# Exploring a minibinder for a Staphylococcaceae DUF4411 protein

The starting design is a 72-residue minibinder that lays its first and third helices against a largely helical patch of a DUF4411 family protein from Staphylococcaceae.

Target sequence: MTEYLIDSNIFIEPYQRYYNFDIAPTYWDKFLTMYKNSILLVDKVKVEICKQTDDGKKDELQKWVEDECLPLNKGISSTSNQEVFNKFRAINKYVKESPYYKDSSYREWFSNPDKADPWLIAIAAVHGYTIVTFENQNNNLSSKNPTKKEPRIPDIRKEFDVECIDLFELMRRENCVI

Starting binder: QSIEELEDELFDLMEEILNIDDIDEAEKIFKKLSKFQKKLNEFKARDDKEDLEGRVNYMAELAMRFLRRFQQ

This is the structural model for those sequences.
């Protein structure tokens, strides 16, 4: 049975654009079923979704995640596993040695504790999980003009044999019919 | 020394941590992190200082993860 790692845009974009709670509550019921059965929530992704504003108010998505998802105990720690840490180092080495990226492009990925992306790839590579994201590959990568733009999960995961799909493909695989 | 120069030093330290081969290198990294934190403490509180402090703590965590490989 396949387990899925989701990034934060898999919560945020449906909430904001496709399946607002007031007009598509059935989607959120079906999402919760997928979450319970097949989804793992990486600690850094949880922090991003559950971050409080300066006034301490929670938006509707944050409250729903805290009330409905977190009690299901699907959390996974990014930094606690030695094999995951070794893969994180390998990802850094790959990107650093790649002809496509300037040093400035990947500093945030590896030096910022809030950056989940390399940890998502590392965890997925070690455990055989599939990453779910709306992030798109960079079609302008060139060794002749290395980019200052951040690496993207769809581009980097390929080197590590990590499968990467979007929400709509996840819904097809999990028979999430609305 | 400017905050921007400290950001560059931190990036270099991050690369050192991710490429450590042995325990002597790890101990040198902790000394460098300690010195870096002292430099950072000389700056007034500001958003980019707090951001750098978070990154230093993160680098220390990564270095400790590496060091555990040698504790046998």
């Amino acid at each position: 049975m396949t387990e899925y790692l989701i990034d934060s845009n898999i919560f945020i974009e449906p909430y904001q654009r496709y399946y607002n709670f007031d007009i598509a509550p059935t989607y959120w019921d079906k999402f919760l079923t997928m979450y319970k059965n097949s989804i793992l929530l990486v600690d850094k992704v949880k922090v991003e979704i559950c971050k409080q504003t300066d006034d301490g108010k929670k938006d509707e998505l944050q409250k729903w995640v805290e009330d409905e998802c977190l009690p299901l105990n699907k959390g996974i720690s990014s930094t606690s596993n030695q094999e995951v840490f070794n893969k994180f180092r390998a990802i850094n080495k790959y990107v650093k040695e790649s002809p496509y990226y300037k040093d400035s492009s990947y500093r945030e990925w590896f030096s910022n504790p809030d950056k989940a992306d390399p940890w998502l790839i590392a965890i997925a590579a070690v455990h055989g999980y599939t990453i779910v994201t709306f992030e798109n590959q960079n079609n302008n990568l060139s060794s002749k003009n290395p980019t200052k733009k951040e690496p993207r999960i769809p581009d980097i995961r390929k080197e590590f044999d990590v499968e990467c799909i979007d929400l709509f493909e996840l819904m097809r695989r999990e028979n999430c019919v609305i | 020394q400017s905050i921007e120069e400290l950001e560059d030093e931190l990036f270099d330290l991050m690369e050192e941590i991710l490429n450590i081969d042995d325990i002597d290198e790890a101990e040198k990294i902790f000394k460098k992190l300690s010195k870096f934190q002292k430099k950072l403490n000389e700056f007034k509180a500001r958003d980019d200082k707090e951001d750098l402090e978070g990154r230093v703590n993160y680098m220390a965590e990564l270095a400790m993860r590496f060091l555990r490989r040698f504790q046998q």

On binder helix 1, D8 and E15 form salt bridges with target R107 and K96, while F11, M14 and L18 supply nonpolar contacts. On helix 3, Y58 and L62 meet target W119, with R55 and R65 making polar contacts on either side. All structures and binding effects described here come from computation, not experiment.

## E15T and R65K

The first candidate combines E15T and R65K, and predicted affinity falls sharply. Binder E15 had bonded to target N92 and K96, and R65 to the backbone of target T79 and S80. The variant cannot be placed reliably, and neither substitution can be blamed alone.

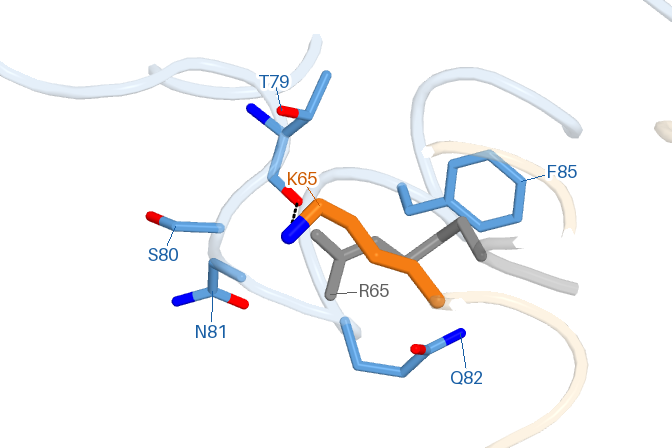
Binder R65K near target T79, S80 and Q82, with the old side chain gray, the new one orange and target residues blue. Throughout, dashed lines are the polar contacts of just the one model drawn; the text goes by what most predictions agree on, which may be fewer bonds.

## R69W

With R69W, predicted affinity is essentially unchanged. The arginine lay against target Q82, near the similarly charged R89. The tryptophan meets target K44 and P113 in a different binding arrangement, so a similar result need not mean a similar interface. The starting sequence remains the working design.

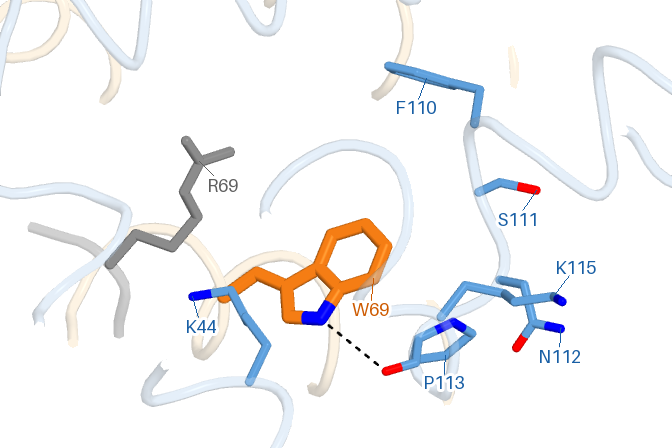
R69W near target K44 and P113, with the old binder overlaid on the new pose.

## F66L

F66L is strongly favored by the calculation. On helix 3, the phenylalanine rested against target R89, whereas leucine contacts target F85, a natural nonpolar partner. Binder D21 also gains a salt bridge with R89, suggesting that the smaller side chain lets this region settle better. This candidate becomes the working design.

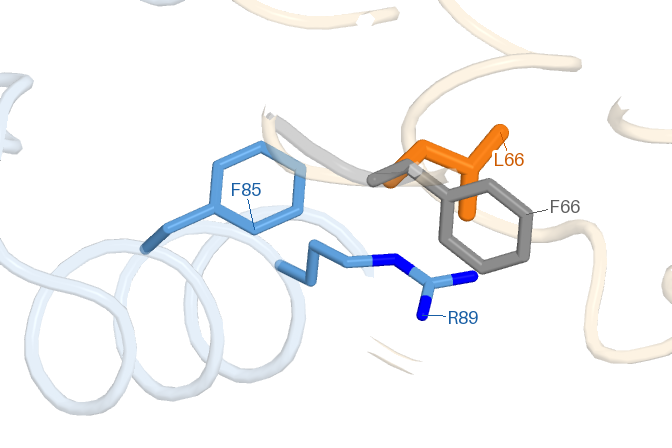
F66L beside target F85 and R89.

## I17E and R68T

Together, I17E and R68T are expected to reduce affinity greatly, and no dependable pose emerges. Binder I17 only grazed target R89, as R68 did target Q82, so these contacts do not explain the loss. Both substitutions are dropped.

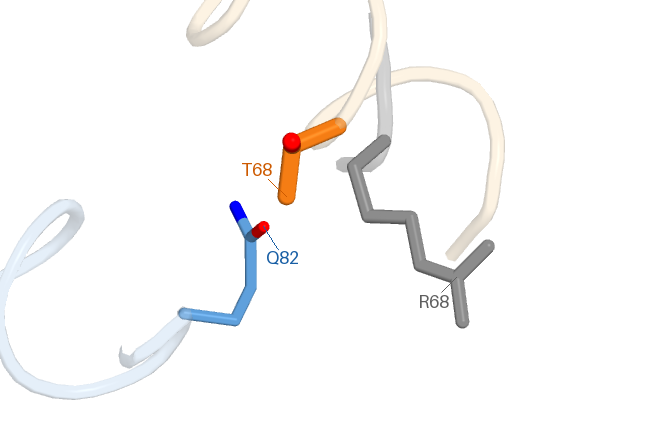
R68T near target Q82, with the variant overlaid on the earlier design's pose.

## L66I

Predicted affinity decreases steeply with L66I. Isoleucine still touches target F85, but binder D21 loses its salt bridge with target R89. Because the isomers are equal in size, shape probably matters: isoleucine branches next to the backbone and fits a helix less easily. Leucine stays.

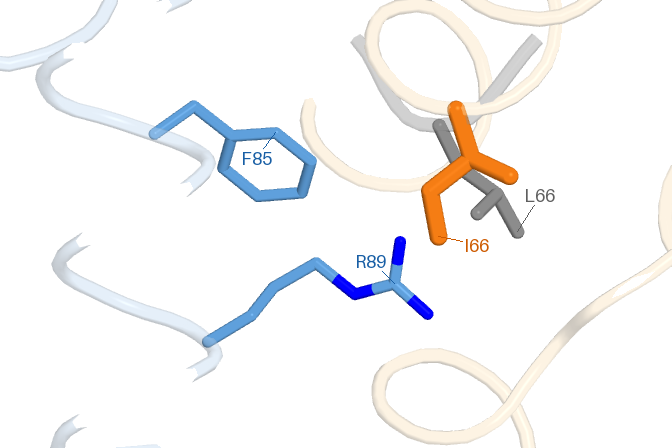
L66I beside target F85 and R89.

## R69W on the F66L background

Added to the working design, R69W leaves predicted affinity about level. The arginine's hydrogen bond to target N86 and uneasy proximity to target R89 give way to ring contacts with target N81, Q82 and F85. Gains and losses may cancel, and R69 is retained.

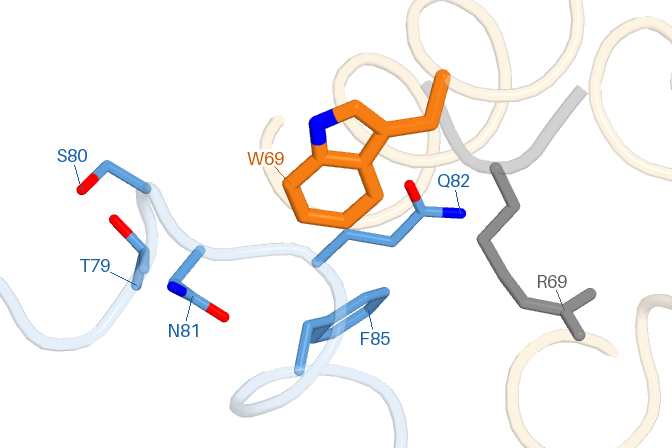
R69W near target N81, Q82 and F85, with the old binder overlaid on the new pose.

## N19A

N19A is heavily disfavored by the calculation. In the working design, this helix 1 asparagine hydrogen-bonds to target N92, while alanine merely brushes target R89. Losing the amide is a plausible cause, although binder R65 also gives up a bond to target Q82.

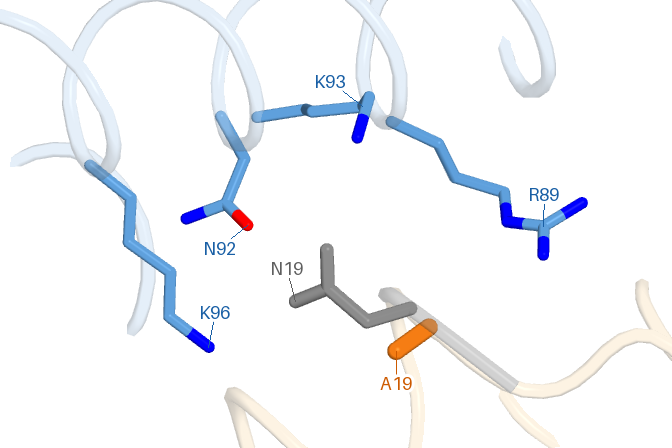
N19A near target R89, N92, K93 and K96.

## E15L and L62R

Pairing E15L with L62R makes predicted affinity fall a long way. The binder adopts another orientation, with L15 against target F85 and F88, and R62 near target K44 and salt-bridged to D114. Removing a charge partner for target K96 and putting a charge where leucine met target F85 and W119 could each contribute.

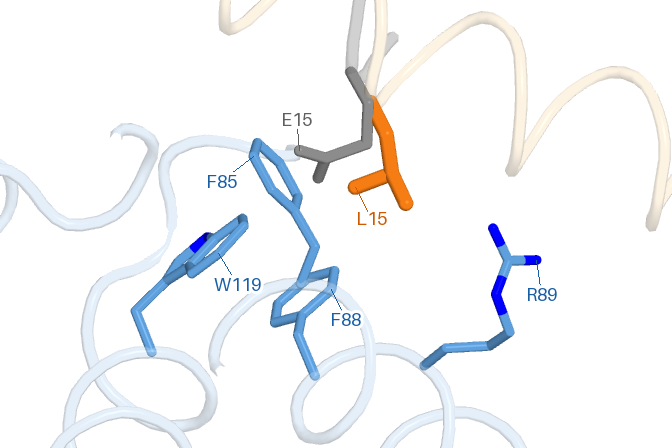
E15L near target F85 and F88, with the old binder overlaid on the new pose.

## Y58F

Y58F is expected to reduce affinity severely. The tyrosine lies along target S111, N112 and P113 and hydrogen-bonds to W119. Phenylalanine lacks only the hydroxyl, yet the model finds no convincing placement, which suggests that this polar group helps anchor helix 3.

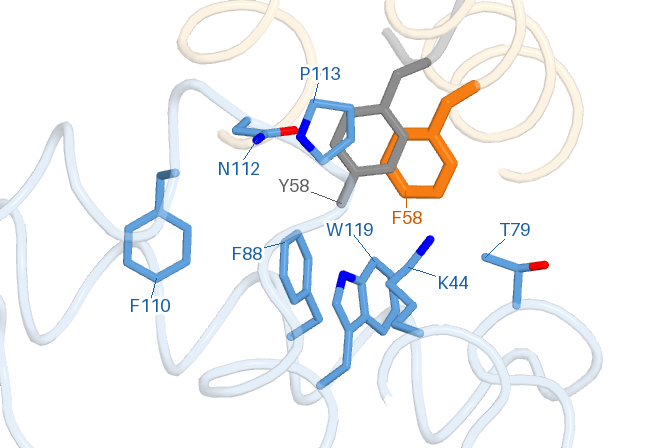
Y58F among target N112, P113 and W119.

## R65Q

For R65Q, predicted affinity decreases markedly. Arginine bonded to target Q82 and the backbone of S80. Glutamine keeps contact with target F85 but bonds to the T79 backbone instead. Shorter and neutral, it probably cannot match arginine's spread of hydrogen-bond donors.

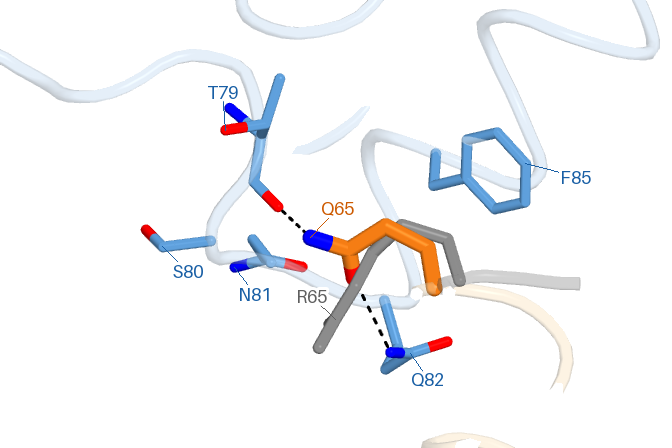
R65Q beside target T79, S80, Q82 and F85.

## R55Y

The calculation strongly disfavors R55Y. Arginine formed a salt bridge with target E108 and a hydrogen bond to S111, whereas tyrosine turns to target P113 and D114. Binder D8 also loses target R107, so the charge pair at position 55 may help keep both helices aligned.

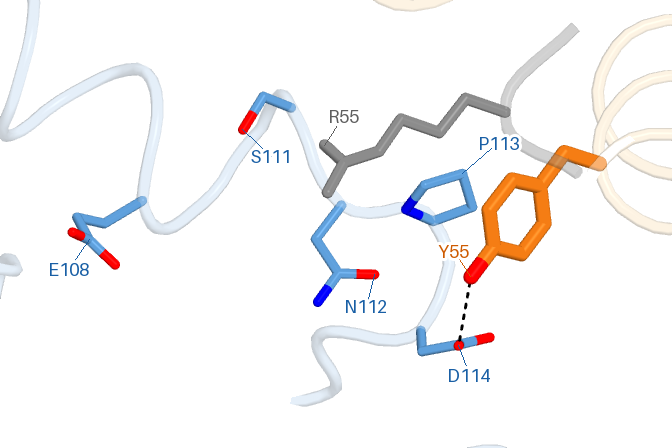
R55Y near target E108, S111, P113 and D114.

## E15T

E15T alone brings a large fall in predicted affinity. The short, neutral threonine bonds to target S111 rather than N92 and K96, and binder D8 parts from target R107. Along with the earlier losses involving position 15, this suggests that glutamate's reach and charge hold helix 1 in place.

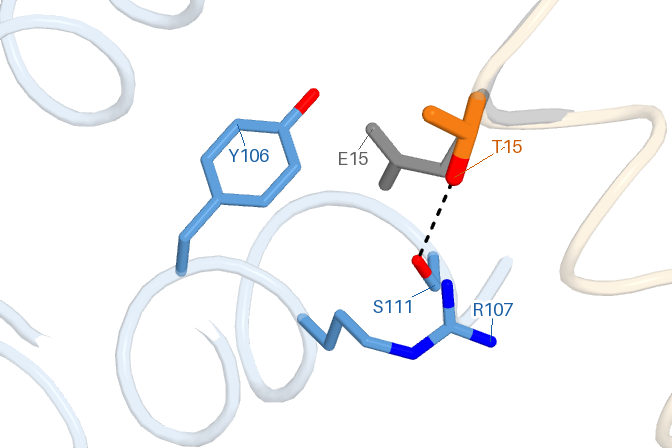
E15T near target Y106, R107 and S111, with the old binder overlaid on the new pose.

## L62F and L66F

A candidate carrying L62F and L66F is expected to reduce affinity substantially. Binder F62 adds target F88 to its contacts with F85 and W119, but F66 leaves F85, and the binder D21 bridge to target R89 disappears. Undoing F66L may be enough to explain this, so the effect of L62F remains uncertain.

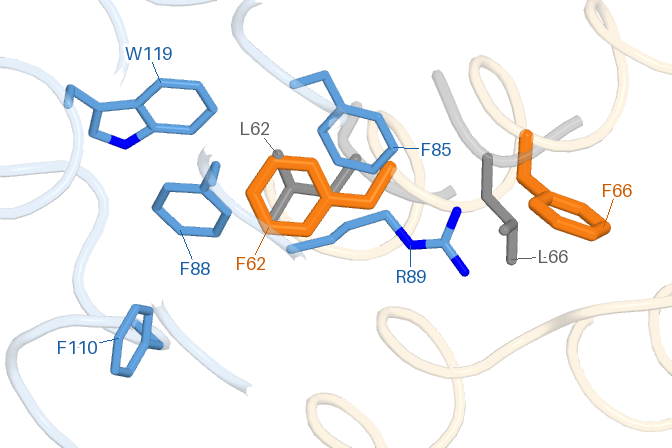
L62F and L66F among target F85, F88, R89 and W119.

## F11Y and M14N

Predicted affinity falls far with F11Y and M14N. The ring at position 11 moves from target D103, Y106 and R107 to S111 and N112. Asparagine bonds to the backbone of target F110 and S111, where methionine offered nonpolar contact. Binder D8 loses target R107, hinting at a displaced helix, but the substitutions' effects cannot be separated.

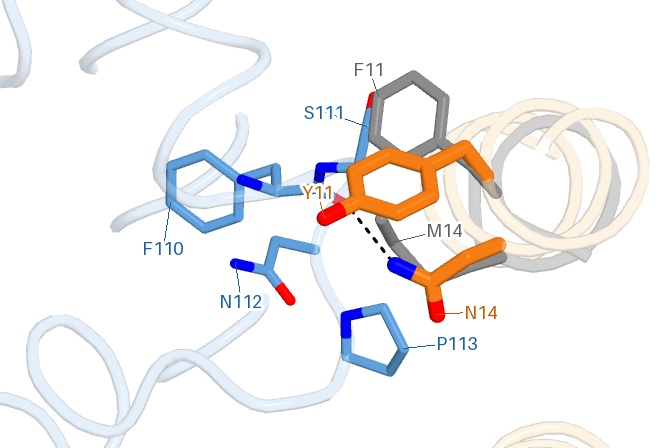
M14N and F11Y near target F110 to P113, with the old binder overlaid on the new pose.

## F11W and R68Y

F11W with R68Y is disfavored by the calculation, though less severely. Binder Y68 makes fuller contact with target Q82 than arginine did, while W11 leaves the area around target R107 for S111, N112 and P113. Binder D12 replaces D8 as R107's partner. Helix 1 may be shifting to fit the larger ring, though neither change is tested alone.

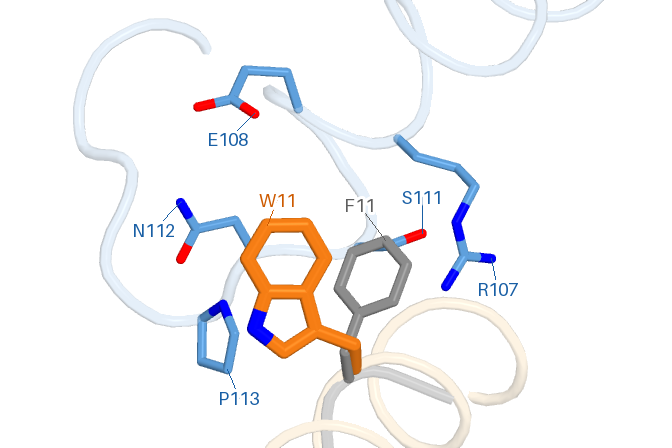
F11W near target S111, N112 and P113, with the old binder overlaid on the new pose.

## I20M

With I20M, predicted affinity decreases considerably. Both versions of this loop residue make a backbone hydrogen bond with target R89, so the direct contact offers no explanation. Binder L18 loses target F110, perhaps reflecting an indirect change in the binder's shape.

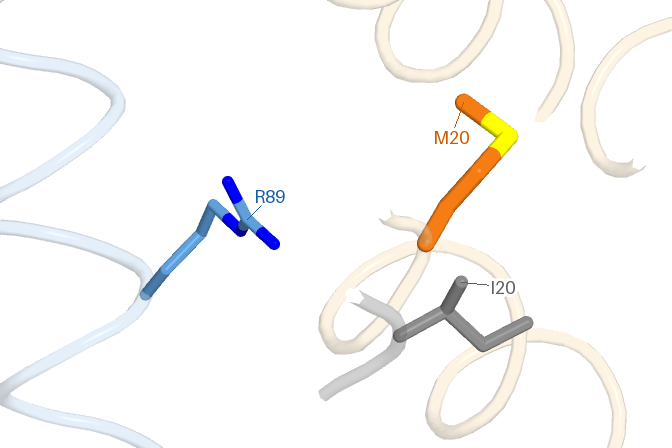
I20M beside target R89.

## D8E and F11Y

D8E combined with F11Y is expected to enhance affinity. The longer glutamate preserves the salt bridge to target R107, and tyrosine stays against R107 while exchanging target D103 and Y106 for S111. Binder E15 loses target N92 but adds close contact with K96. The extra reach may accommodate the tyrosine, but credit belongs to the pair, which joins the working design.

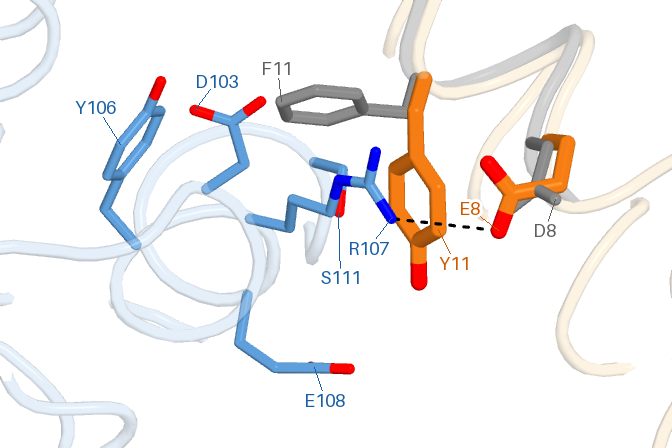
D8E and F11Y near target Y106, R107 and S111.

## The resulting design

The best design overall carries D8E, F11Y and F66L. Its predicted affinity is far above that of the start, and its interface is modelled with confidence.

Final binder: QSIEELEEELYDLMEEILNIDDIDEAEKIFKKLSKFQKKLNEFKARDDKEDLEGRVNYMAELAMRLLRRFQQ

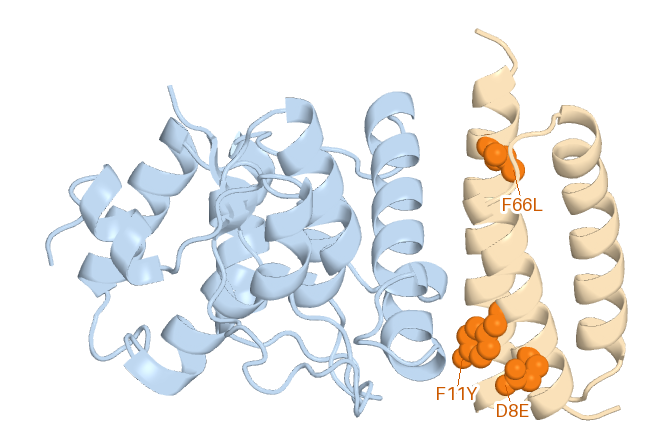
The final complex, with the target pale blue, the binder pale orange and side chains that differ from the start as orange spheres.

## What this target wants from a binder

The predictions favor a nonpolar center bordered by matched charges. On binder helix 1, that means acidic residues at 8 and 15 for target R107 and K96, and an aromatic ring at 11, with tyrosine favored alongside E8. Binder M14 and L18 supply nonpolar contact around target F110 and F88. Asparagine is preferred at 19 and isoleucine at 20, while D21 pairs with target R89.

On helix 3, the calculations favor arginine at 55 for target E108, tyrosine at 58 for target W119, and arginine at 65 for the target's S80 and Q82. Leucines at 62 and 66 cover target F85, and position 69 tolerates arginine or tryptophan.

The same predictions argue against removing the charges at 15, 55 or 65, dropping the hydroxyl at 58, or placing phenylalanine or isoleucine at 66. Even conservative swaps can be costly in these models, so each needs judging by what it does to the whole interface.